The target is an HTH lysR-type domain-containing protein from Pseudomonadota.

Target sequence: MRDLNDLYYFVQVVDYGGFAPAGRALGMPKSKLSRRIALLEESLGVRLLQRSSRRFAVTDIGQEYYQRCQAMLVC

Starting binder, a nanobody numbered sequentially along its chain: QVQLVESGGGLVQAGDSLRLSCAASGLSSPIFLAGWFRQAPGREREFVASIFYDGFAYYGTDSVKGRFAISRDNAKNTMYLQMNSLKPEDTAVYYCAALQPFKGLGYYVYWGQGTQVTVSS

The two are predicted to dock like this:
């Protein structure tokens, strides 16, 4: 089963610096956005965003995914 | 039709090496992100390693680092997992997976059927 936009959602969350601002820009609830990114992380077997930070943070591997996904998705 | 086919599994003794292969068919371009997962009986599926189209690799646990190496041959659209110094705890079904961009801004995830690796003491 395909999930058509989770890579895009991840890139947007990083670009906007958090779930709340990305949710506002995308017109979707931040809780739905967070859940979809969590499912992406589960399917990839990696943590892209830090779970223990009170501030928005991207893991080291998340930066590597972000850079490659952003380059692919920019048109 | 996209298919991933694993090969190279088998029964070996502790300390041995195996090389797993995952051949992708039905794709006209190299896999964007490929990876190996494993599942032992009664346990949840575990991430082993992944590799991007450009060769950047990531390994899931400290127990496999330094012993396993993931690689790929984009011309054959095939990825490999070299497993050295095998231990009984490496016994599992090993699955390959491929994540491929889809039109728009999404992706597809494809899974192989799995290959059994059994390491006896």

All structures and binding effects described here are inferred by computation, not observed in experiments.

Step 1. Would the Y53V/D54E/Y108T variant bind the target less well than the running best, here the starting design?

Result: Yes, it is predicted to bind less well. In the binder's CDR2, Y53 and D54 both lie against target R68, with D54 forming a salt bridge, while Y108 in CDR3 has no stable contact. The variant cannot be placed reliably. Disturbing the surroundings of R68 may be responsible, but the three effects cannot be separated.

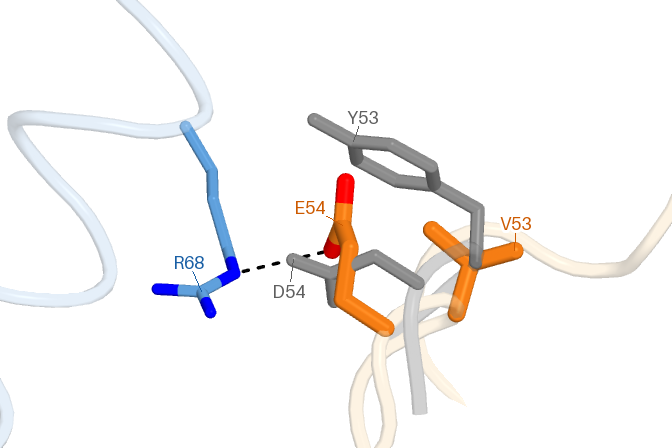
D54E and Y53V beside target R68, with old side chains in gray, new ones in orange and target residues in blue. Each close-up shows one of several predicted models, with close polar atoms joined by dashes; the description keeps to bonds found in a majority of the models.

Step 2. After P101I, does the binder bind the target more or less avidly?

Result: Far more avidly, the prediction suggests, and the variant becomes the running best. P101 in CDR3 touches only target M72, whereas isoleucine also reaches target L7. Binder L105 gains target L7 and V11, and binder F52 gains target E64, though binder F56 loses target I61. The branched, nonpolar side chain probably fills this hydrophobic patch better than proline.

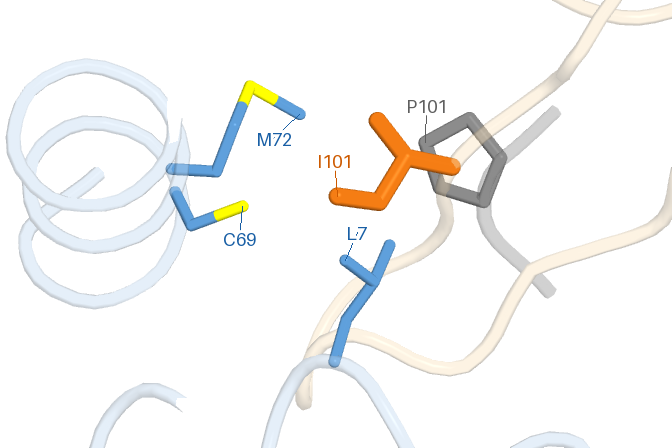
P101I with target L7, C69 and M72.

Step 3. What happens to binding in the V109Q variant?

Result: It is predicted to fall sharply. Neither valine nor glutamine at this CDR3 position holds a contact with the target. Elsewhere, binder L105 loses target Y8 and V11, and binder F52 loses target E64, while binder D54 and Y108 gain some packing. The effect appears indirect, perhaps through the shape of the loop.

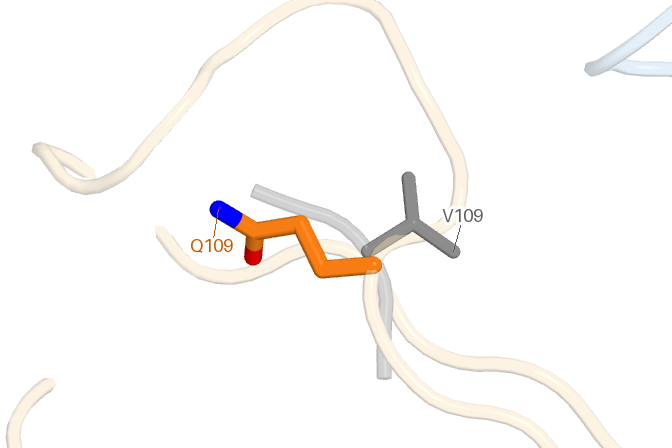
V109Q, with no target residue close enough to show.

Step 4. Would the F32H/L33D/D54E variant bind the target less well than the running best?

Result: Yes, far less well by prediction. In CDR1, F32 rests on target R68, C69 and M72, and L33 on target Y65. The variant makes both positions polar and lengthens the acid that pairs with target R68, and no dependable binding arrangement emerges. Lost hydrophobic packing is a plausible cause, though no single mutation can be blamed.

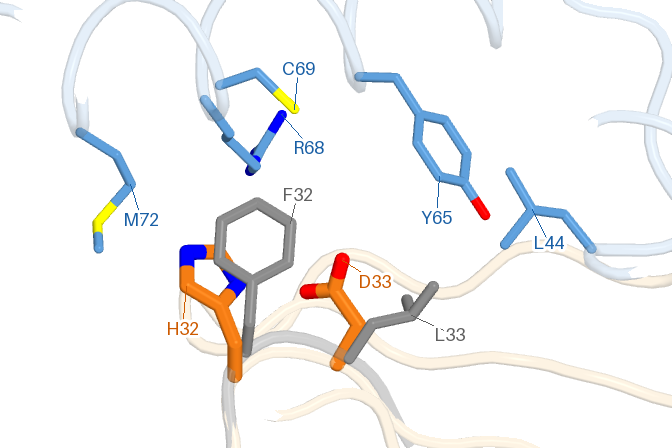
F32H and L33D, overlaid on the earlier design's pose, with target L44, Y65, R68, C69 and M72.

Step 5. After A57P, does the binder bind the target more or less avidly?

Result: Less avidly, according to the model. Position 57 in CDR2 has no lasting target contact as either residue. Yet binder F32 loses target C69, and binder Y107 loses its packing on target D6 and its backbone hydrogen bond to target L4. Proline restricts the backbone, which may shift the fit in this design.

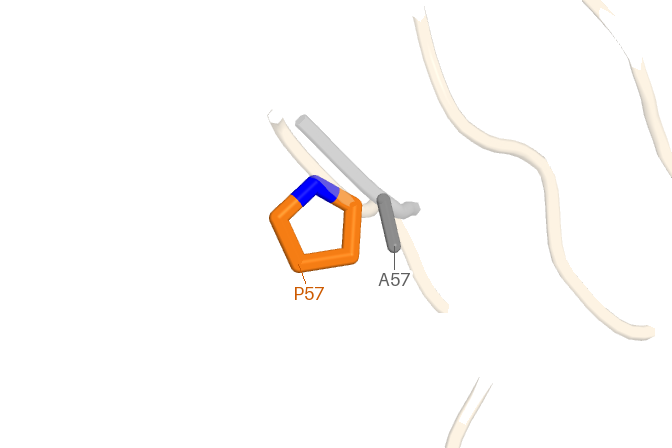
A57P, with no target residue within drawing range.

Step 6. What happens to binding in the F32Q variant?

Result: Predicted binding drops steeply. The ring of binder F32 spans target R68, C69 and M72, and with glutamine the binder has no reliable placement. A flexible, polar amide probably cannot replace a broad nonpolar face against the two sulfur-containing side chains and the arginine.

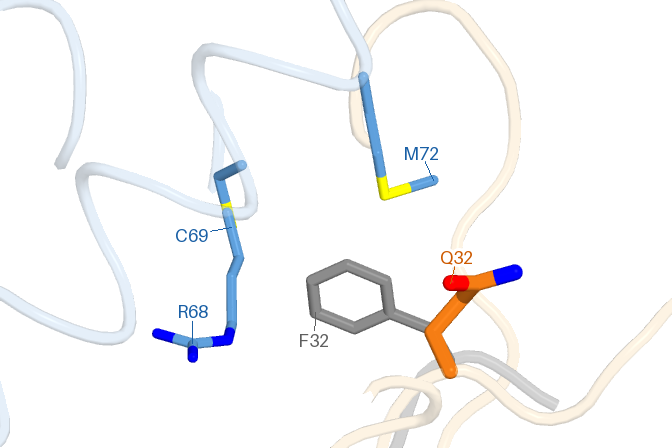
F32Q with target R68, C69 and M72.

Step 7. Would the F52M variant bind the target less well than the running best?

Result: Yes, it is expected to bind far less well. F52 in CDR2 lies against target E64, Y65 and R68, and the methionine variant yields no trustworthy complex. Methionine is still hydrophobic, so the ring's flat, rigid shape may be what matters.

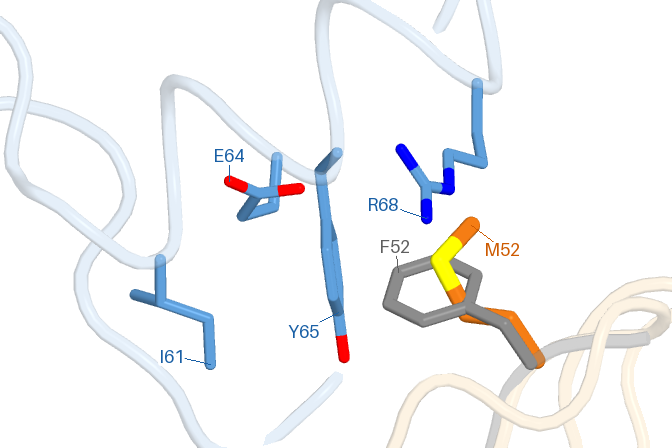
F52M with target I61, E64, Y65 and R68.

Step 8. After D54G, does the binder bind the target more or less avidly?

Result: Much less avidly, the model indicates. Glycine removes the carboxylate that binder D54 offers to target R68, and the binder's position becomes uncertain. The salt bridge is probably an anchor, although glycine may also loosen CDR2.

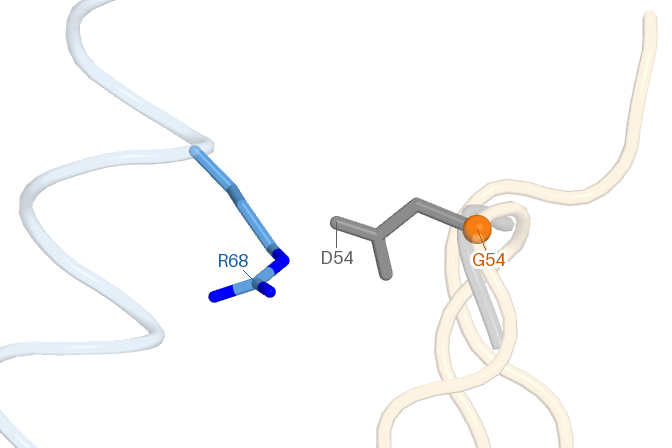
D54G, overlaid on the earlier design's pose, with target R68.

Step 9. What happens to binding in the Y58F variant?

Result: It is predicted to go down. Y58 in CDR2 contacts target V46 and I61, but without the hydroxyl only I61 remains. Binder Y107 also loses target L4 and D6, and the backbone hydrogen bond to L4 passes to binder G106. A small change here seems to alter how the distant CDR3 sits.

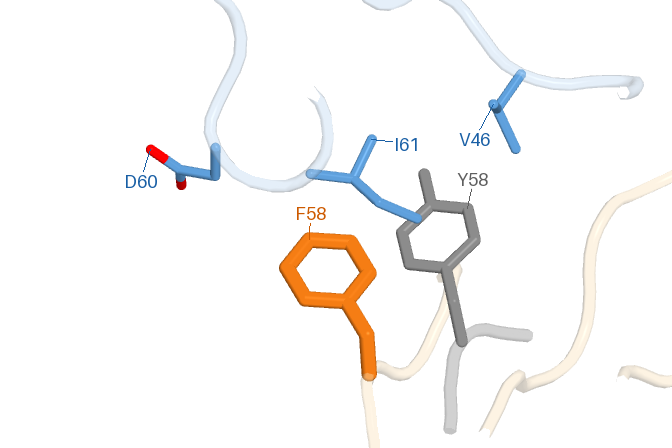
Y58F with target V46, D60 and I61.

Step 10. Would the F52I/I101L/Y107F variant bind the target less well than the running best?

Result: Yes, the predicted loss is large. The variant removes the ring at binder position 52, reshapes the side chain facing target L7 and M72, and takes the hydroxyl from binder Y107, which lies on target L4, D6, L7 and L40. It cannot be positioned with confidence. Given F52M, losing the ring could be enough, but it is not isolated here.

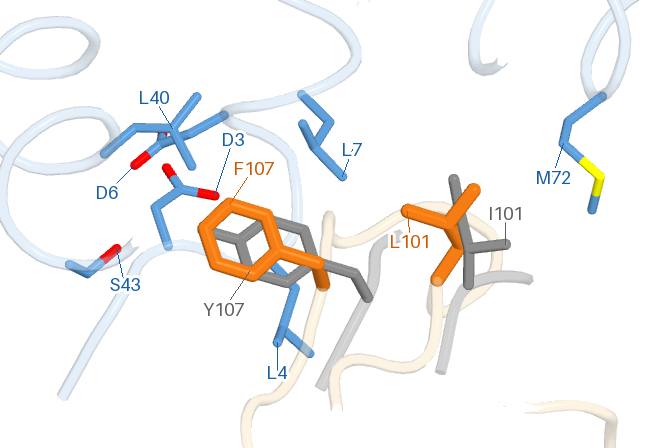
Y107F and I101L, overlaid on the earlier design's pose, with target D3, L4, D6, L7, L40, S43 and M72.

Step 11. After F52L, does the binder bind the target more or less avidly?

Result: Far less avidly, as modelled. Like methionine, leucine leaves no reliable fit in place of the packing on target E64, Y65 and R68. This strengthens the inference that binder position 52 needs an aromatic ring, and that hydrophobicity alone is insufficient.

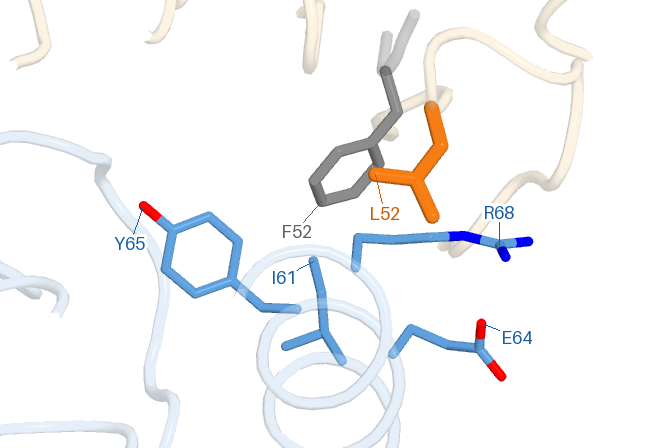
F52L with target I61, E64, Y65 and R68.

Step 12. What happens to binding in the D54Q/L105W/Y107F variant?

Result: A large fall is predicted. Glutamine removes the charge paired with target R68, tryptophan adds bulk where binder L105 nestles among target L7, Y8, V11, C69 and L73, and binder Y107 loses its hydroxyl. No convincing complex results. The lost salt bridge, crowding or both could be responsible.

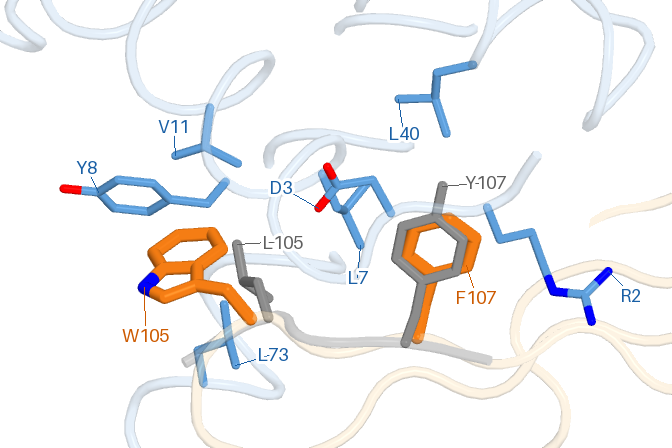
L105W and Y107F with target R2, D3, L7, Y8, V11, L40 and L73.

Step 13. Would the Y108N variant bind the target less well than the running best?

Result: Yes, the model has it binding less well. In the running best, Y108 in CDR3 leans on target L4, a contact the small, polar asparagine does not keep. Binder F32, F47 and Y58 also lose packing, while binder F52 and L99 gain some. The large ring may help steady the loop against the target.

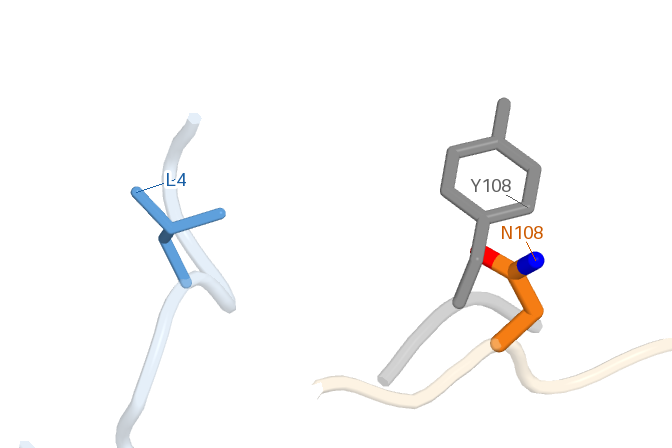
Y108N with target L4.

Step 14. After F52V/Y53W/L99D, does the binder bind the target more or less avidly?

Result: Much less avidly, by prediction. The variant shrinks binder F52, enlarges binder Y53 beside target R68, and puts a charge at CDR3 position 99, where leucine just grazes target L7 and L44. Its placement is unresolved. The outcome agrees with the other F52 replacements, though an acid near two leucines could also contribute.

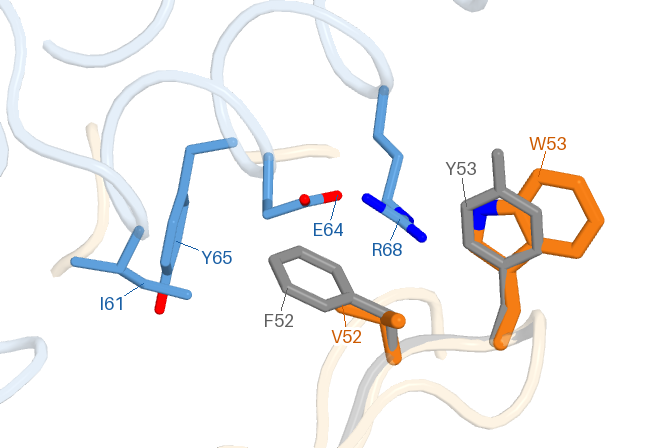
F52V and Y53W, overlaid on the earlier design's pose, with target I61, E64, Y65 and R68.

Step 15. What happens to binding in the L33Y variant?

Result: It is expected to go down. Tyrosine keeps the contact that binder L33 makes with target Y65, and binder F32 and F52 gain packing. However, binder F56 loses target R68, and binder Y107 loses target D6 and its backbone bond to target L4. The larger side chain may nudge the binder out of its fit.

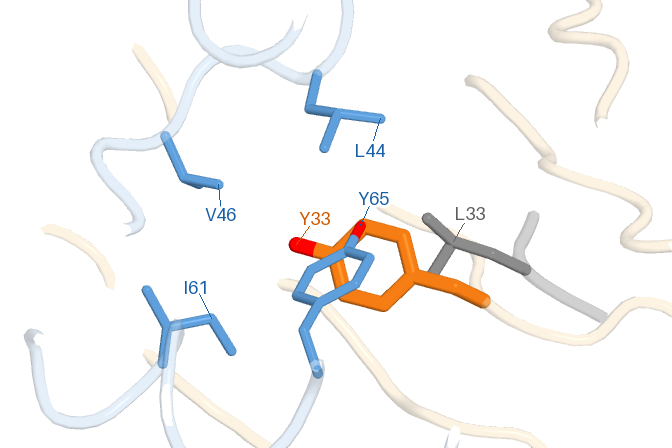
L33Y with target L44, V46, I61 and Y65.

Step 16. Would the A57P/Y58I/V109Q variant bind the target less well than the running best?

Result: No, it is predicted to bind better, and it becomes the running best. Binder I58 keeps target I61 and trades V46 for Y65, while binder P57 and Q109 make no stable contact. The binder shifts on the target: its I101 gains target C69, its F102 gains target M72 and its D54 packs against target R68, while its L105 leaves target L7, Y8 and V11. A57P and V109Q each hurt alone, and Y58I is untested alone, so the gain belongs to the combination, perhaps through the new orientation.

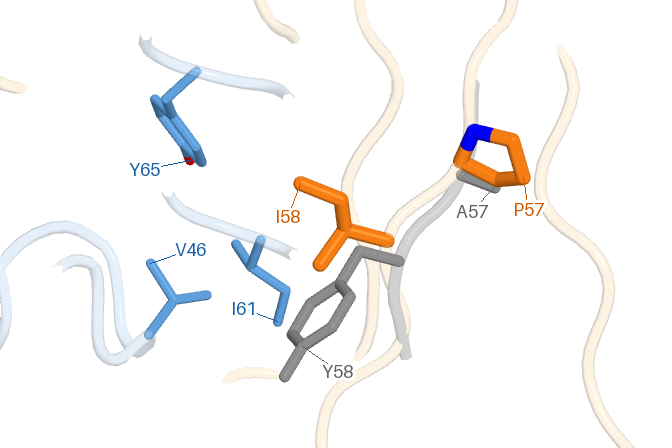
Y58I and A57P with target V46, I61 and Y65.

Step 17. After F32Q/L105H/Y107K, does the binder bind the target more or less avidly?

Result: Far less avidly, the prediction says. Binder Q32 keeps target M72 but loses R68 and C69. At binder position 105, a backbone hydrogen bond to target D6 gives way to packing on target D3. Binder Y107 hydrogen-bonds to target D6 and rests on L40 and S43, whereas lysine only brushes S43. Losing both rings and both bonds probably explains the drop, with each mutation's share unknown.

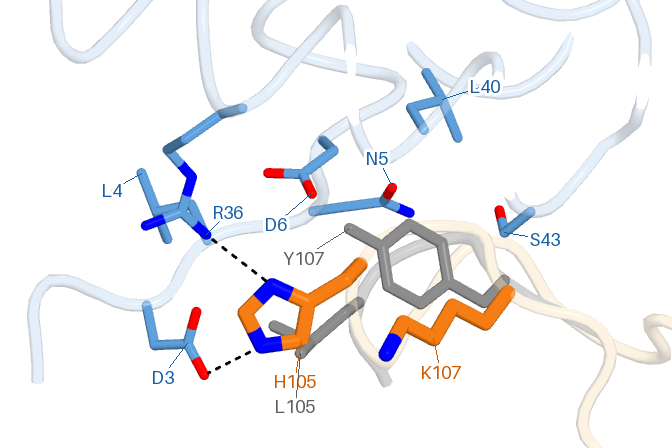
L105H and Y107K with target D3, L4, N5, D6, R36, L40 and S43.

Step 18. What happens to binding in the Q100E variant?

Result: Modelled binding goes down. Position 100 in CDR3 has no steady partner on the target before or after, but its neighbors lose contacts, binder L99 with target L7 and binder I101 with target C69. The added charge may unsettle this hydrophobic stretch of the loop.

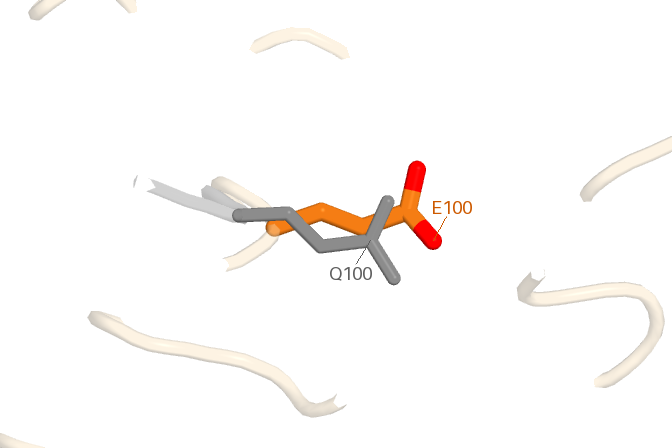
Q100E, with no target residue near enough to draw.

Step 19. Would the S29G variant bind the target less well than the running best?

Result: No, it is predicted to bind better, and the mutation is kept. Neither serine nor glycine at this CDR1 position maintains a target contact, and the only contact change is that binder I101 loses target C69. The contacts do not explain the gain, though glycine might let the loop relax.

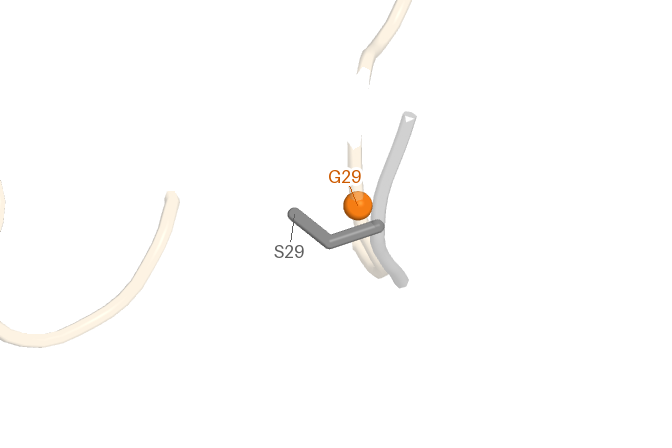
S29G, with no target residue close enough to show.

The best design overall carries S29G/A57P/Y58I/P101I/V109Q. It is predicted to bind far better than the starting design, with a confidently modelled interface.

Final sequence: QVQLVESGGGLVQAGDSLRLSCAASGLSGPIFLAGWFRQAPGREREFVASIFYDGFPIYGTDSVKGRFAISRDNAKNTMYLQMNSLKPEDTAVYYCAALQIFKGLGYYQYWGQGTQVTVSS

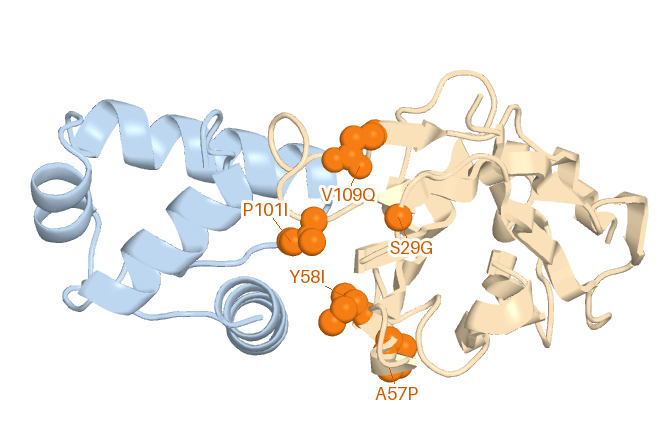
The final complex, with the target in pale blue, the binder in pale orange and side chains that differ from the start as orange spheres.

Against the target helix bearing E64, Y65, R68, C69 and M72, the predictions favor aromatic rings at binder positions 32 and 52 and an aspartate at 54 to pair with R68. These have the clearest support, since single replacements at each cause large predicted losses. Binder Y53 and F56 add packing around target R68, and binder L33 suits target Y65 better than tyrosine does. Binder I58 meets target I61, and framework F47 covers target G45 and V46.

On the target's neighboring hydrophobic surface, the predictions favor nonpolar CDR3 side chains. Isoleucine at binder position 101 clearly improves on proline and ends up against target M72. Binder F102, never mutated, covers target L7, Y8, C69, M72 and L73, while binder L99 touches target L7. Binder Y107 and Y108 rest on target L40 and L44 respectively, and target D6 hydrogen-bonds with binder Y107 and the backbone of binder L105.

The predictions disfavor a polar side chain at binder position 32, an aliphatic one at 52, loss of the acid at 54, an added acid at 100 and a small polar residue at 108. Positions that do not touch the target also count, and their effects can depend on context: glycine is favored at 29, while proline at 57 and glutamine at 109 are favored only together with isoleucine at 58.